# Mutating an antibody Fv against a conjugal transfer protein

The target was a TrbM/KikA/MpfK family conjugal transfer protein from Paraburkholderia, possibly a single domain of it. The site combined helices rich in acidic and hydrophobic residues with neighboring loops, including the end of the chain.

Target sequence: MKKVIATLVIAASGFVIDTSAHASDACETIICLAGLLQGSGGGSECDSAVAEYFDIVPTRHGHPDLSAMPKQRLAFLNQCSSDVGTWKTDINNAYGQTY

Starting Fv: VH: QVQLKESGPGLVAPSQSLSITCTVSGFSLTKRSVNWVRQPPEKGLEWLGMIFRDGDADYNSALKSRLSITKDNSKSQVFLKMNSLQTDDTARYYCAMYKVGFHLGYWGQGTLVTVSA VL: NIMMTQSPSSLAVSAGEKVTMSCKSSQSLLHESSKKNYLAWYQQKPGQSPKLLIYWASDRDSGVPDRFTGSGSGTDFTLTINSVQTEDLAVYYCHQYLEPPTFGGGTKLEIK

Structure prediction before any mutation:
């Protein structure tokens, strides 16, 4: 599991305090979905990371909200702080409303 | 490893209520949705409903008035309740989880519920 | 609800033969914004839980042998097993999830 440094800004002191970060959720998801988008897939080791993205399904009156879904999925991908070029938007344009 | 296990009453009298528990391990219910599917003996599969990771639920419209799906995230448990049981509610009840998109790739073993006088 | 019709209801073949089974939906399963058909195939061996084989009509789940092929679009879908193995004895279900999920009635495959 990769470690992501999450930065918490404490306004009273002006200090930036690293709390603890979990890189494997969003960054691993980007790697795995980039593979899926290119037709190669990541195999079984990508199953969990891919499932986390697709299981982001906000609802409205008991139905999937197709306007909120891509926004929340992109917010999840943006938890990856690594420079991944255009992959966040490429993935979310392809899969953001897929369920 | 993702695992799901159903636990139910086995035998239930008509007009009573069914309560089944799905215990999930290997994943957090705060991140994953869970579905319920049943299969009468020697028959096909029927989707009952699901609970989303935020706790909202969706139900098979034909059964909605009799169903309730809830969960306890801290116990990794999802609960199916069905009221007003009849003999044609006899089935194996499964909980299942999505794997890629809305594809049910993880299934429990199922628990047989027999509704008989 | 979208009705799912599978045919034939059963068939028997010898090991090594090619098998084709049909799944038809009462409405198109093509999701316009994603361009995916929301159709899956499941295998259920005797005494076992269903197992996902194919998603988005034609994509194999991880670990599924390449003798299993899904095809079709819109309302007409096919599962093909190119060279049937003895362990393929099962009932095969199609399943749509474009609308509230429904399953087909199944196709029972027996091996002579």
């Amino acid at each position: 599991m990769k470690k992501v440094i999450a930065t918490l800004v404490i306004a009273a002191s002006g200090f930036v305090i690293d709390t603890s970060a979990h890189a494997s959720d969003a960054c691993e998801t980007i790697i795995c979905l980039a593979g899926l988008l290119q037709g190669s897939g990541g195999g079984s080791e990508c199953d969990s990371a891919v499932a986390e993205y697709f299981d982001i399904v906000p609802t409205r009156h008991g139905h999937p909200d197709l306007s909120a879904m891509p926004k929340q999925r992109l917010a999840f991908l943006n938890q990856c702080s690594s420079d991944v070029g255009t992959w966040k938007t490429d993935i979310n344009n392809a899969y953001g409303q897929t369920y | 490893q993702v695992q799901l296990k159903e636990s139910g009453p086995g035998l239930v009298a008509p007009s009573q209520s069914l309560s089944i528990t799905c215990t999930v391990s290997g994943f957090s219910l705060t991140k994953r949705s869970v579905n319920w599917v049943r299969q009468p003996p020697e028959k096909g599969l029927e989707w009952l409903g699901m609970i989303f990771r935020d706790g909202d639920a969706d139900y098979n419209s034909a059964l909605k008035s009799r169903l309730s799906i809830t969960k306890d995230n801290s116990k990794s448990q999802v609960f199916l309740k069905m009221n007003s049981l009849q003999t044609d509610d006899t089935a194996r009840y499964y909980c299942a989880m999505y794997k890629v998109g809305f594809h049910l790739g993880y299934w429990g073993q199922g628990t047989l519920v027999t509704v008989s006088a | 609800n979208i009705m799912m019709t599978q045919s034939p209801s059963s068939l028997a073949v010898s090991a090594g033969e090619k098998v084709t089974m049909s799944c038809k939906s009462s409405q198109s399963l093509l999701h316009e914004s994603s361009k995916k058909n929301y159709l899956a195939w499941y295998q259920q061996k005797p005494g076992q839980s269903p197992k996902l084989l194919i998603y988005w009509a034609s994509d194999r789940d991880s670990g599924v042998p390449d003798r299993f092929t899904g095809s079709g679009s819109g309302t007409d879908f096919t599962l093909t097993i190119n060279s049937v193995q003895t362990e393929d004895l099962a009932v095969y279900y199609c399943h749509q999830y474009l609308e509230p999920p429904t399953f087909g009635g199944g196709t029972k495959l027996e091996i002579k």

All structures were modeled, and every statement about binding is a prediction from those models rather than a measurement. Residues are numbered sequentially along each chain. Each round mutated the reference, meaning the best design so far, and was compared with it.

## Round 1

Heavy-chain Ser33Gly with Phe102Thr was predicted to weaken binding greatly. Ser33, in CDR-H1, had hydrogen-bonded to target Asp55 through both backbone and side chain, while Phe102, in CDR-H3, had rested against target Val57 and Tyr99. Losing the hydroxyl or the ring could have mattered, but the variant could not be placed reliably.

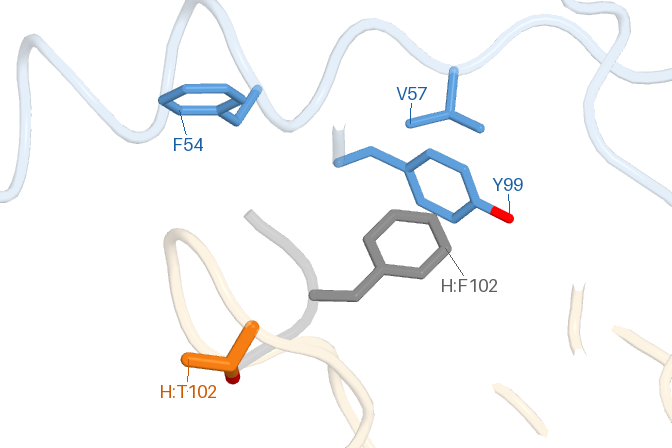
Heavy-chain Phe102Thr near target Phe54, Val57 and Tyr99, with the old side chain gray, the new one orange and target residues blue. Here and below, any dashes link polar atoms that lie close in one sampled model; the discussion ignores those that don't recur across predictions.

## Round 2

Predicted affinity was lower with heavy-chain Phe102Gly and light-chain His31Asn. Glycine removed the side chain that had met target Val57 and Tyr99, whereas His31, in CDR-L1, had only grazed the target. The modeled complex was too uncertain to reveal new contacts.

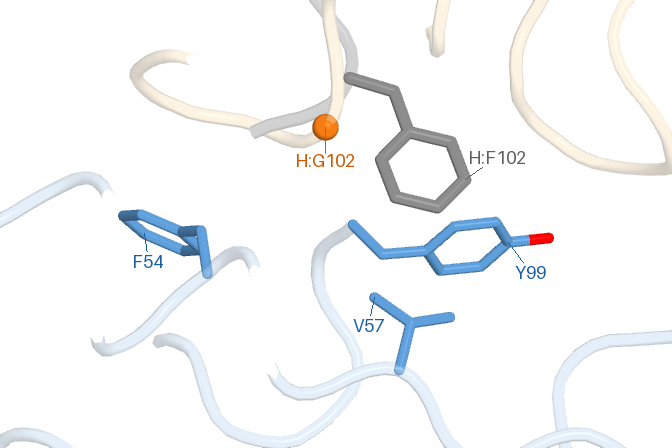
Heavy-chain Phe102Gly beside target Phe54, Val57 and Tyr99.

## Round 3

The calculation disfavored heavy-chain Phe102Tyr with light-chain Tyr55Phe. Both mutations were conservative, adding a hydroxyl near target Val57 and Tyr99 and removing one from a framework residue that brushed target Leu36. No dependable binding geometry emerged, leaving the loss unexplained.

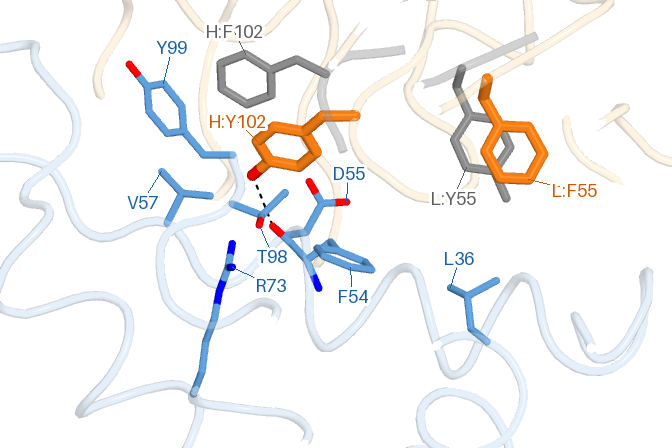
Heavy-chain Phe102Tyr and light-chain Tyr55Phe amid target residues including Leu36, Val57 and Tyr99.

## Round 4

With heavy-chain Tyr106Arg and light-chain His31Trp, predicted affinity was much lower. Both original residues had made only marginal contact, Tyr106 with target Asp47 and His31 with target Leu66, Gln97 and Tyr99. The new charge or bulk may have disturbed the binding loops, although the variant's placement was uncertain.

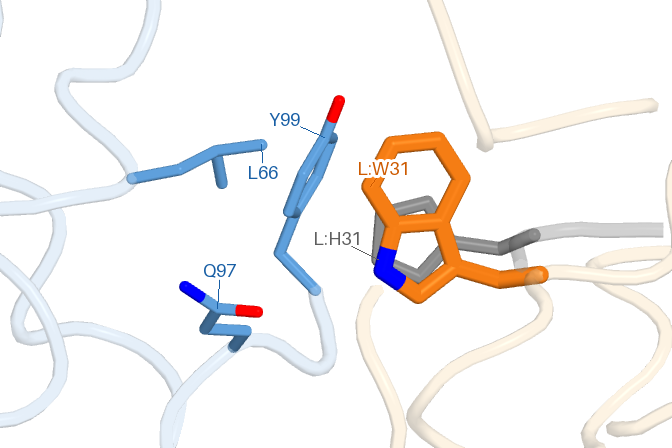
Light-chain His31Trp, overlaid on the reference pose, near target Leu66, Gln97 and Tyr99.

## Round 5

Heavy-chain Asp58Arg with light-chain Trp56Phe was strongly disfavored by the calculation. Asp58 had merely skirted target Gly62, but Trp56, in CDR-L2, had lain against target Leu36, Phe54, Tyr95 and Thr98. A smaller ring might cover that patch poorly, though without a reliable model the charge reversal could not be ruled out as the cause.

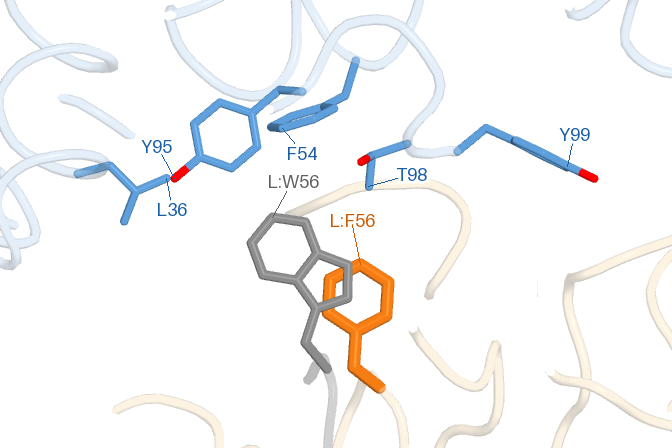
Light-chain Trp56Phe among target Leu36, Phe54, Tyr95, Thr98 and Tyr99.

## Round 6

A variant carrying heavy-chain Lys31Phe and Phe52Ala was predicted to bind far more weakly. It gave up the charge that had paired with target Asp25 and Glu52, and the CDR-H2 ring that had covered target Val57 and Thr59. Either loss was a plausible cause, and the new arrangement remained unresolved.

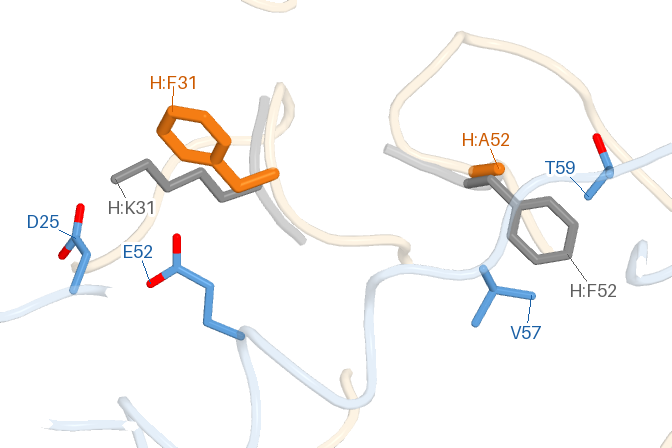
Heavy-chain Lys31Phe and Phe52Ala, overlaid on the reference pose, with target Asp25, Glu52, Val57 and Thr59.

## Round 7

Heavy-chain Val100Gly with light-chain His31Gly sharply lowered predicted affinity. Val100, in CDR-H3, had made hydrophobic contact with target Val50 and Phe54, while His31 had been peripheral. Introducing glycines may have loosened both loops, but no trustworthy complex was obtained.

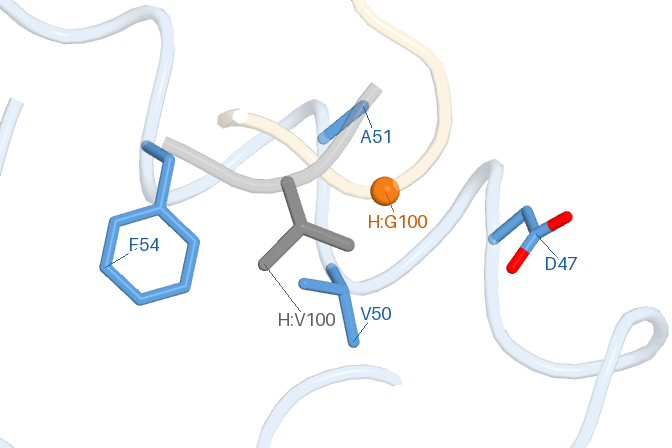
Heavy-chain Val100Gly near target Asp47, Val50, Ala51 and Phe54.

## Round 8

Heavy-chain Phe102Pro alone was predicted to strengthen binding and became the reference. Proline exchanged the contact with target Val57 for contacts with Phe54 and Thr98, keeping Tyr99.

The Fv also shifted. Heavy-chain Phe52 reached target Pro64, and heavy-chain Asp54 hydrogen-bonded to target Thr59. In exchange, heavy-chain Lys99 lost its salt bridge to target Asp47, and heavy-chain Val100 left target Phe54. Proline's compact ring and restricted backbone may have set CDR-H3 in a shape that allowed a better overall fit.

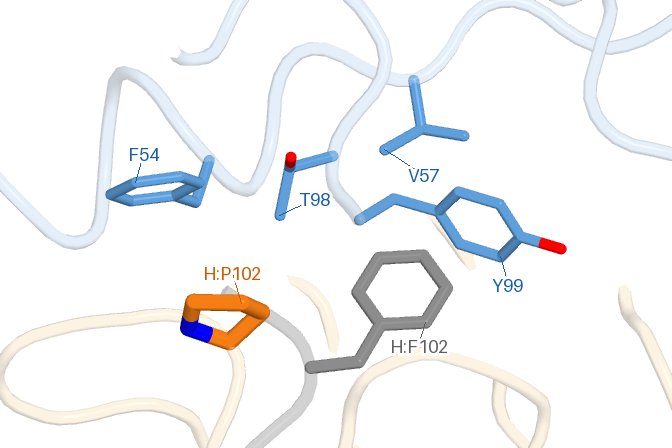
Heavy-chain Phe102Pro with target Phe54, Val57, Thr98 and Tyr99.

## Round 9

Predicted affinity was much higher with heavy-chain Tyr98Arg and light-chain Tyr97Arg, and both were carried forward. Heavy-chain Tyr98 had leaned against target Phe54 and Asp55. Arginine kept the Phe54 contact and formed a salt bridge with Asp55, its long, charged side chain suiting an aromatic residue beside an acid.

Light-chain Arg97, like the tyrosine before it, only brushed target Tyr99, while light-chain Ser34 gained a backbone hydrogen bond with target Ala94. The salt bridge was the most evident explanation, but neither mutation was tested alone.

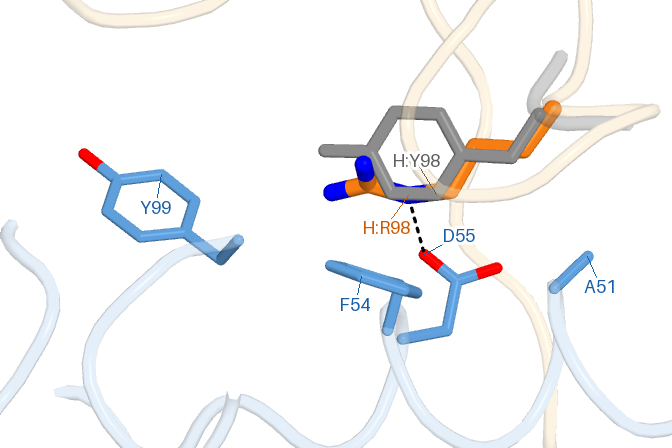
Heavy-chain Tyr98Arg beside target Ala51, Phe54, Asp55 and Tyr99.

## Round 10

Heavy-chain Pro102Arg with light-chain Tyr38Gln was predicted to weaken binding substantially. Arg102 reached target Thr98 and Tyr99, hydrogen-bonding to the latter's backbone, but lacked proline's contact with target Phe54. Gln38 lost the tyrosine's hydrogen bond and close fit with target Thr98. Heavy-chain Phe52 also left target Pro64, suggesting that the fit gained with proline had partly come undone.

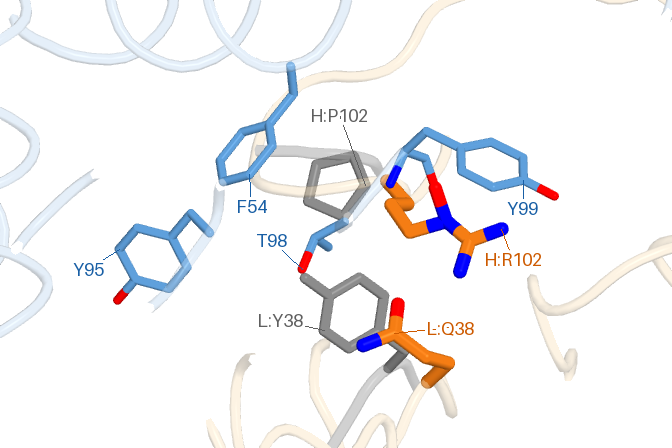
Heavy-chain Pro102Arg and light-chain Tyr38Gln with target Phe54, Tyr95, Thr98 and Tyr99.

## Round 11

The single mutation heavy-chain Val100Tyr lowered predicted affinity. Tyrosine pressed against target Asp47, which valine had only grazed, but heavy-chain Arg32 lost contact with target Glu52 and light-chain Ser34 lost its backbone bond to target Ala94. The large ring may have been accommodated at the expense of contacts elsewhere.

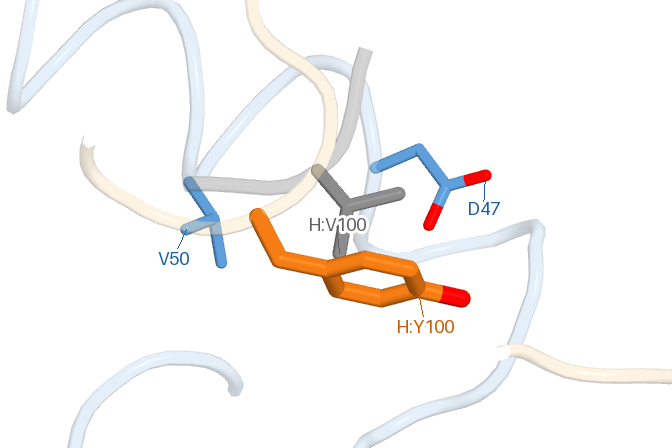
Heavy-chain Val100Tyr beside target Asp47 and Val50.

## Round 12

With heavy-chain Phe52Leu, the Fv was predicted to bind more weakly. Leucine still met target Val57 and Thr59 but fell short of Pro64. Nearby, heavy-chain Asp54 and Asp56 lost hydrogen bonds to target Thr59 and Gly62, respectively. The broader aromatic ring probably helped seat CDR-H2 against this loop.

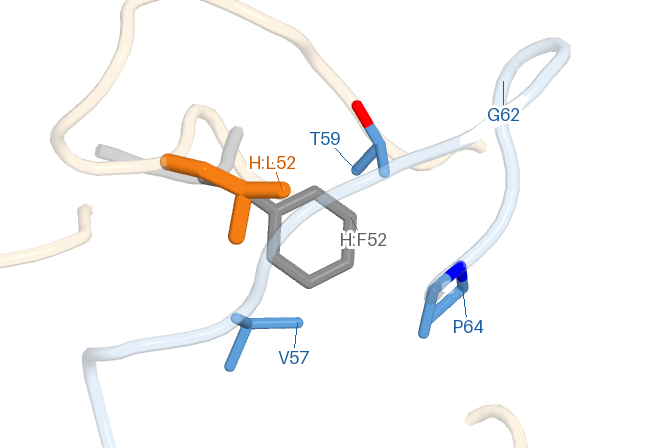
Heavy-chain Phe52Leu with target Val57, Thr59, Gly62 and Pro64.

## Round 13

The calculation favored heavy-chain Val100Gly with light-chain Tyr38Ser, and this variant became the reference. Gly100 formed a backbone-to-backbone hydrogen bond with target Asp47, perhaps because it could approach the helix more closely than valine. Ser38 gave up tyrosine's interactions with target Thr98 and made no stable contact. Elsewhere, heavy-chain Asp58 hydrogen-bonded to target His63, and light-chain Trp56 met target Tyr95.

Val100Gly had also been part of the disfavored pair in round 7, when valine still contacted target Val50 and Phe54. Both the background and the partner mutation differed, so glycine could not be credited alone.

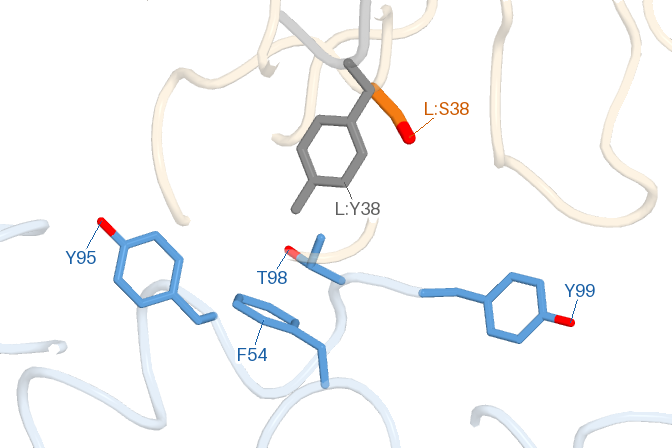
Light-chain Tyr38Ser near target Phe54, Tyr95, Thr98 and Tyr99.

## Round 14

Predicted affinity was far lower with heavy-chain Asp54Phe and Arg98Val. The new phenylalanine lost the hydrogen bond to target Thr59 and found no lasting partner. Valine still touched target Asp55 but could neither pair with its charge nor reach target Phe54. Polar anchors were thus removed from both CDR-H2 and CDR-H3, and new hydrogen bonds from light-chain His31 apparently did not compensate.

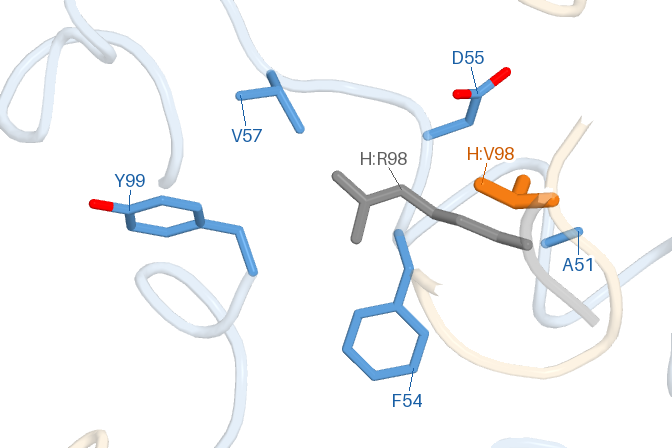
Heavy-chain Arg98Val with target Ala51, Phe54, Asp55, Val57 and Tyr99.

## Round 15

Heavy-chain Ser33Thr with Arg98Asn was predicted to weaken binding. Threonine preserved serine's hydrogen bonds to target Asp55 and added close contact. Asparagine replaced the salt bridge with a hydrogen bond and lost target Phe54, while heavy-chain Arg32 also lost its salt bridge to Asp55. The outcome suggested that neutral donors were a poor substitute for positive charge here.

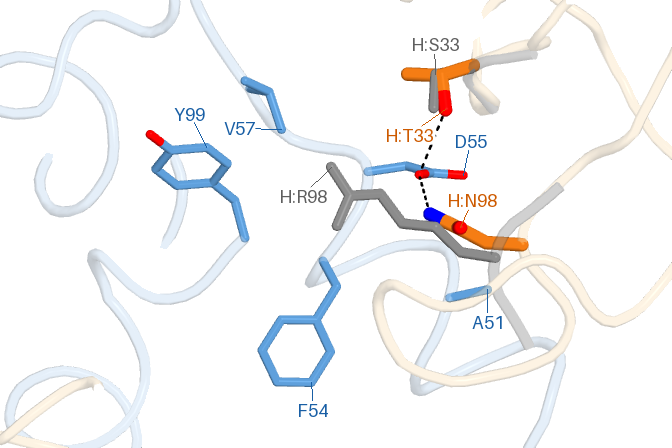
Heavy-chain Ser33Thr and Arg98Asn around target Phe54, Asp55 and Val57.

## Round 16

Heavy-chain Asp56Ser with Gly101Phe was disfavored by the calculation. Serine still hydrogen-bonded to target Thr59 but lost aspartate's close fit there and its bond to the target Gly62 backbone. Phe101 reached target Leu36 and Val50, where glycine had made little contact, while the backbone bond of heavy-chain Gly100 moved from target Asp47 to Ala51. The added hydrophobic contact seemingly did not offset the losses.

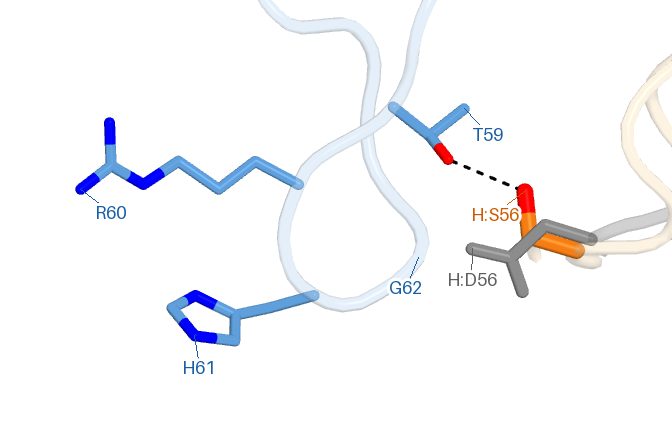
Heavy-chain Asp56Ser beside target Thr59, Arg60, His61 and Gly62.

## What the predictions favored

The best design came from round 13 and carried heavy-chain Tyr98Arg, Val100Gly and Phe102Pro with light-chain Tyr38Ser and Tyr97Arg. Its interface was modeled with confidence, and it was predicted to bind much more tightly than the starting Fv.

Final Fv: VH: QVQLKESGPGLVAPSQSLSITCTVSGFSLTKRSVNWVRQPPEKGLEWLGMIFRDGDADYNSALKSRLSITKDNSKSQVFLKMNSLQTDDTARYYCAMRKGGPHLGYWGQGTLVTVSA VL: NIMMTQSPSSLAVSAGEKVTMSCKSSQSLLHESSKKNSLAWYQQKPGQSPKLLIYWASDRDSGVPDRFTGSGSGTDFTLTINSVQTEDLAVYYCHQRLEPPTFGGGTKLEIK

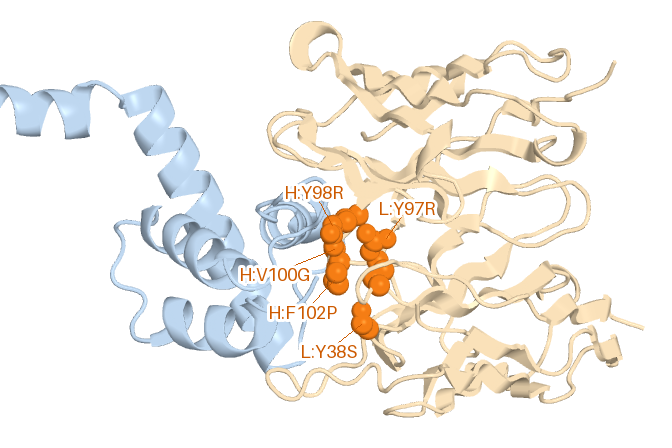
The final complex, with the target pale blue, the Fv pale orange and side chains that differ from the start as orange spheres.

The predictions favored positive charge facing the target's acidic helical surface. Heavy-chain Arg32 and Arg98 paired with target Asp55, supported by the hydroxyl of heavy-chain Ser33, and heavy-chain Lys31 paired with target Asp25. The target loop from Val57 to Pro64 was best matched by an aromatic ring at heavy-chain position 52, with heavy-chain aspartates 54, 56 and 58 supplying hydrogen bonds.

Around target Phe54, the favored design used proline at heavy-chain position 102 and the broad ring of light-chain Trp56, which also covered target Leu36 and Tyr95. Glycine at heavy-chain position 100 suited target Asp47, at least in this background.

The calculations argued against tyrosine at heavy-chain position 100 and leucine at 52 and, less directly because mutations were paired, against removing Arg98, replacing Pro102 or shrinking light-chain Trp56. Added contact at a mutated position often came with lower predicted affinity when established interactions were lost elsewhere.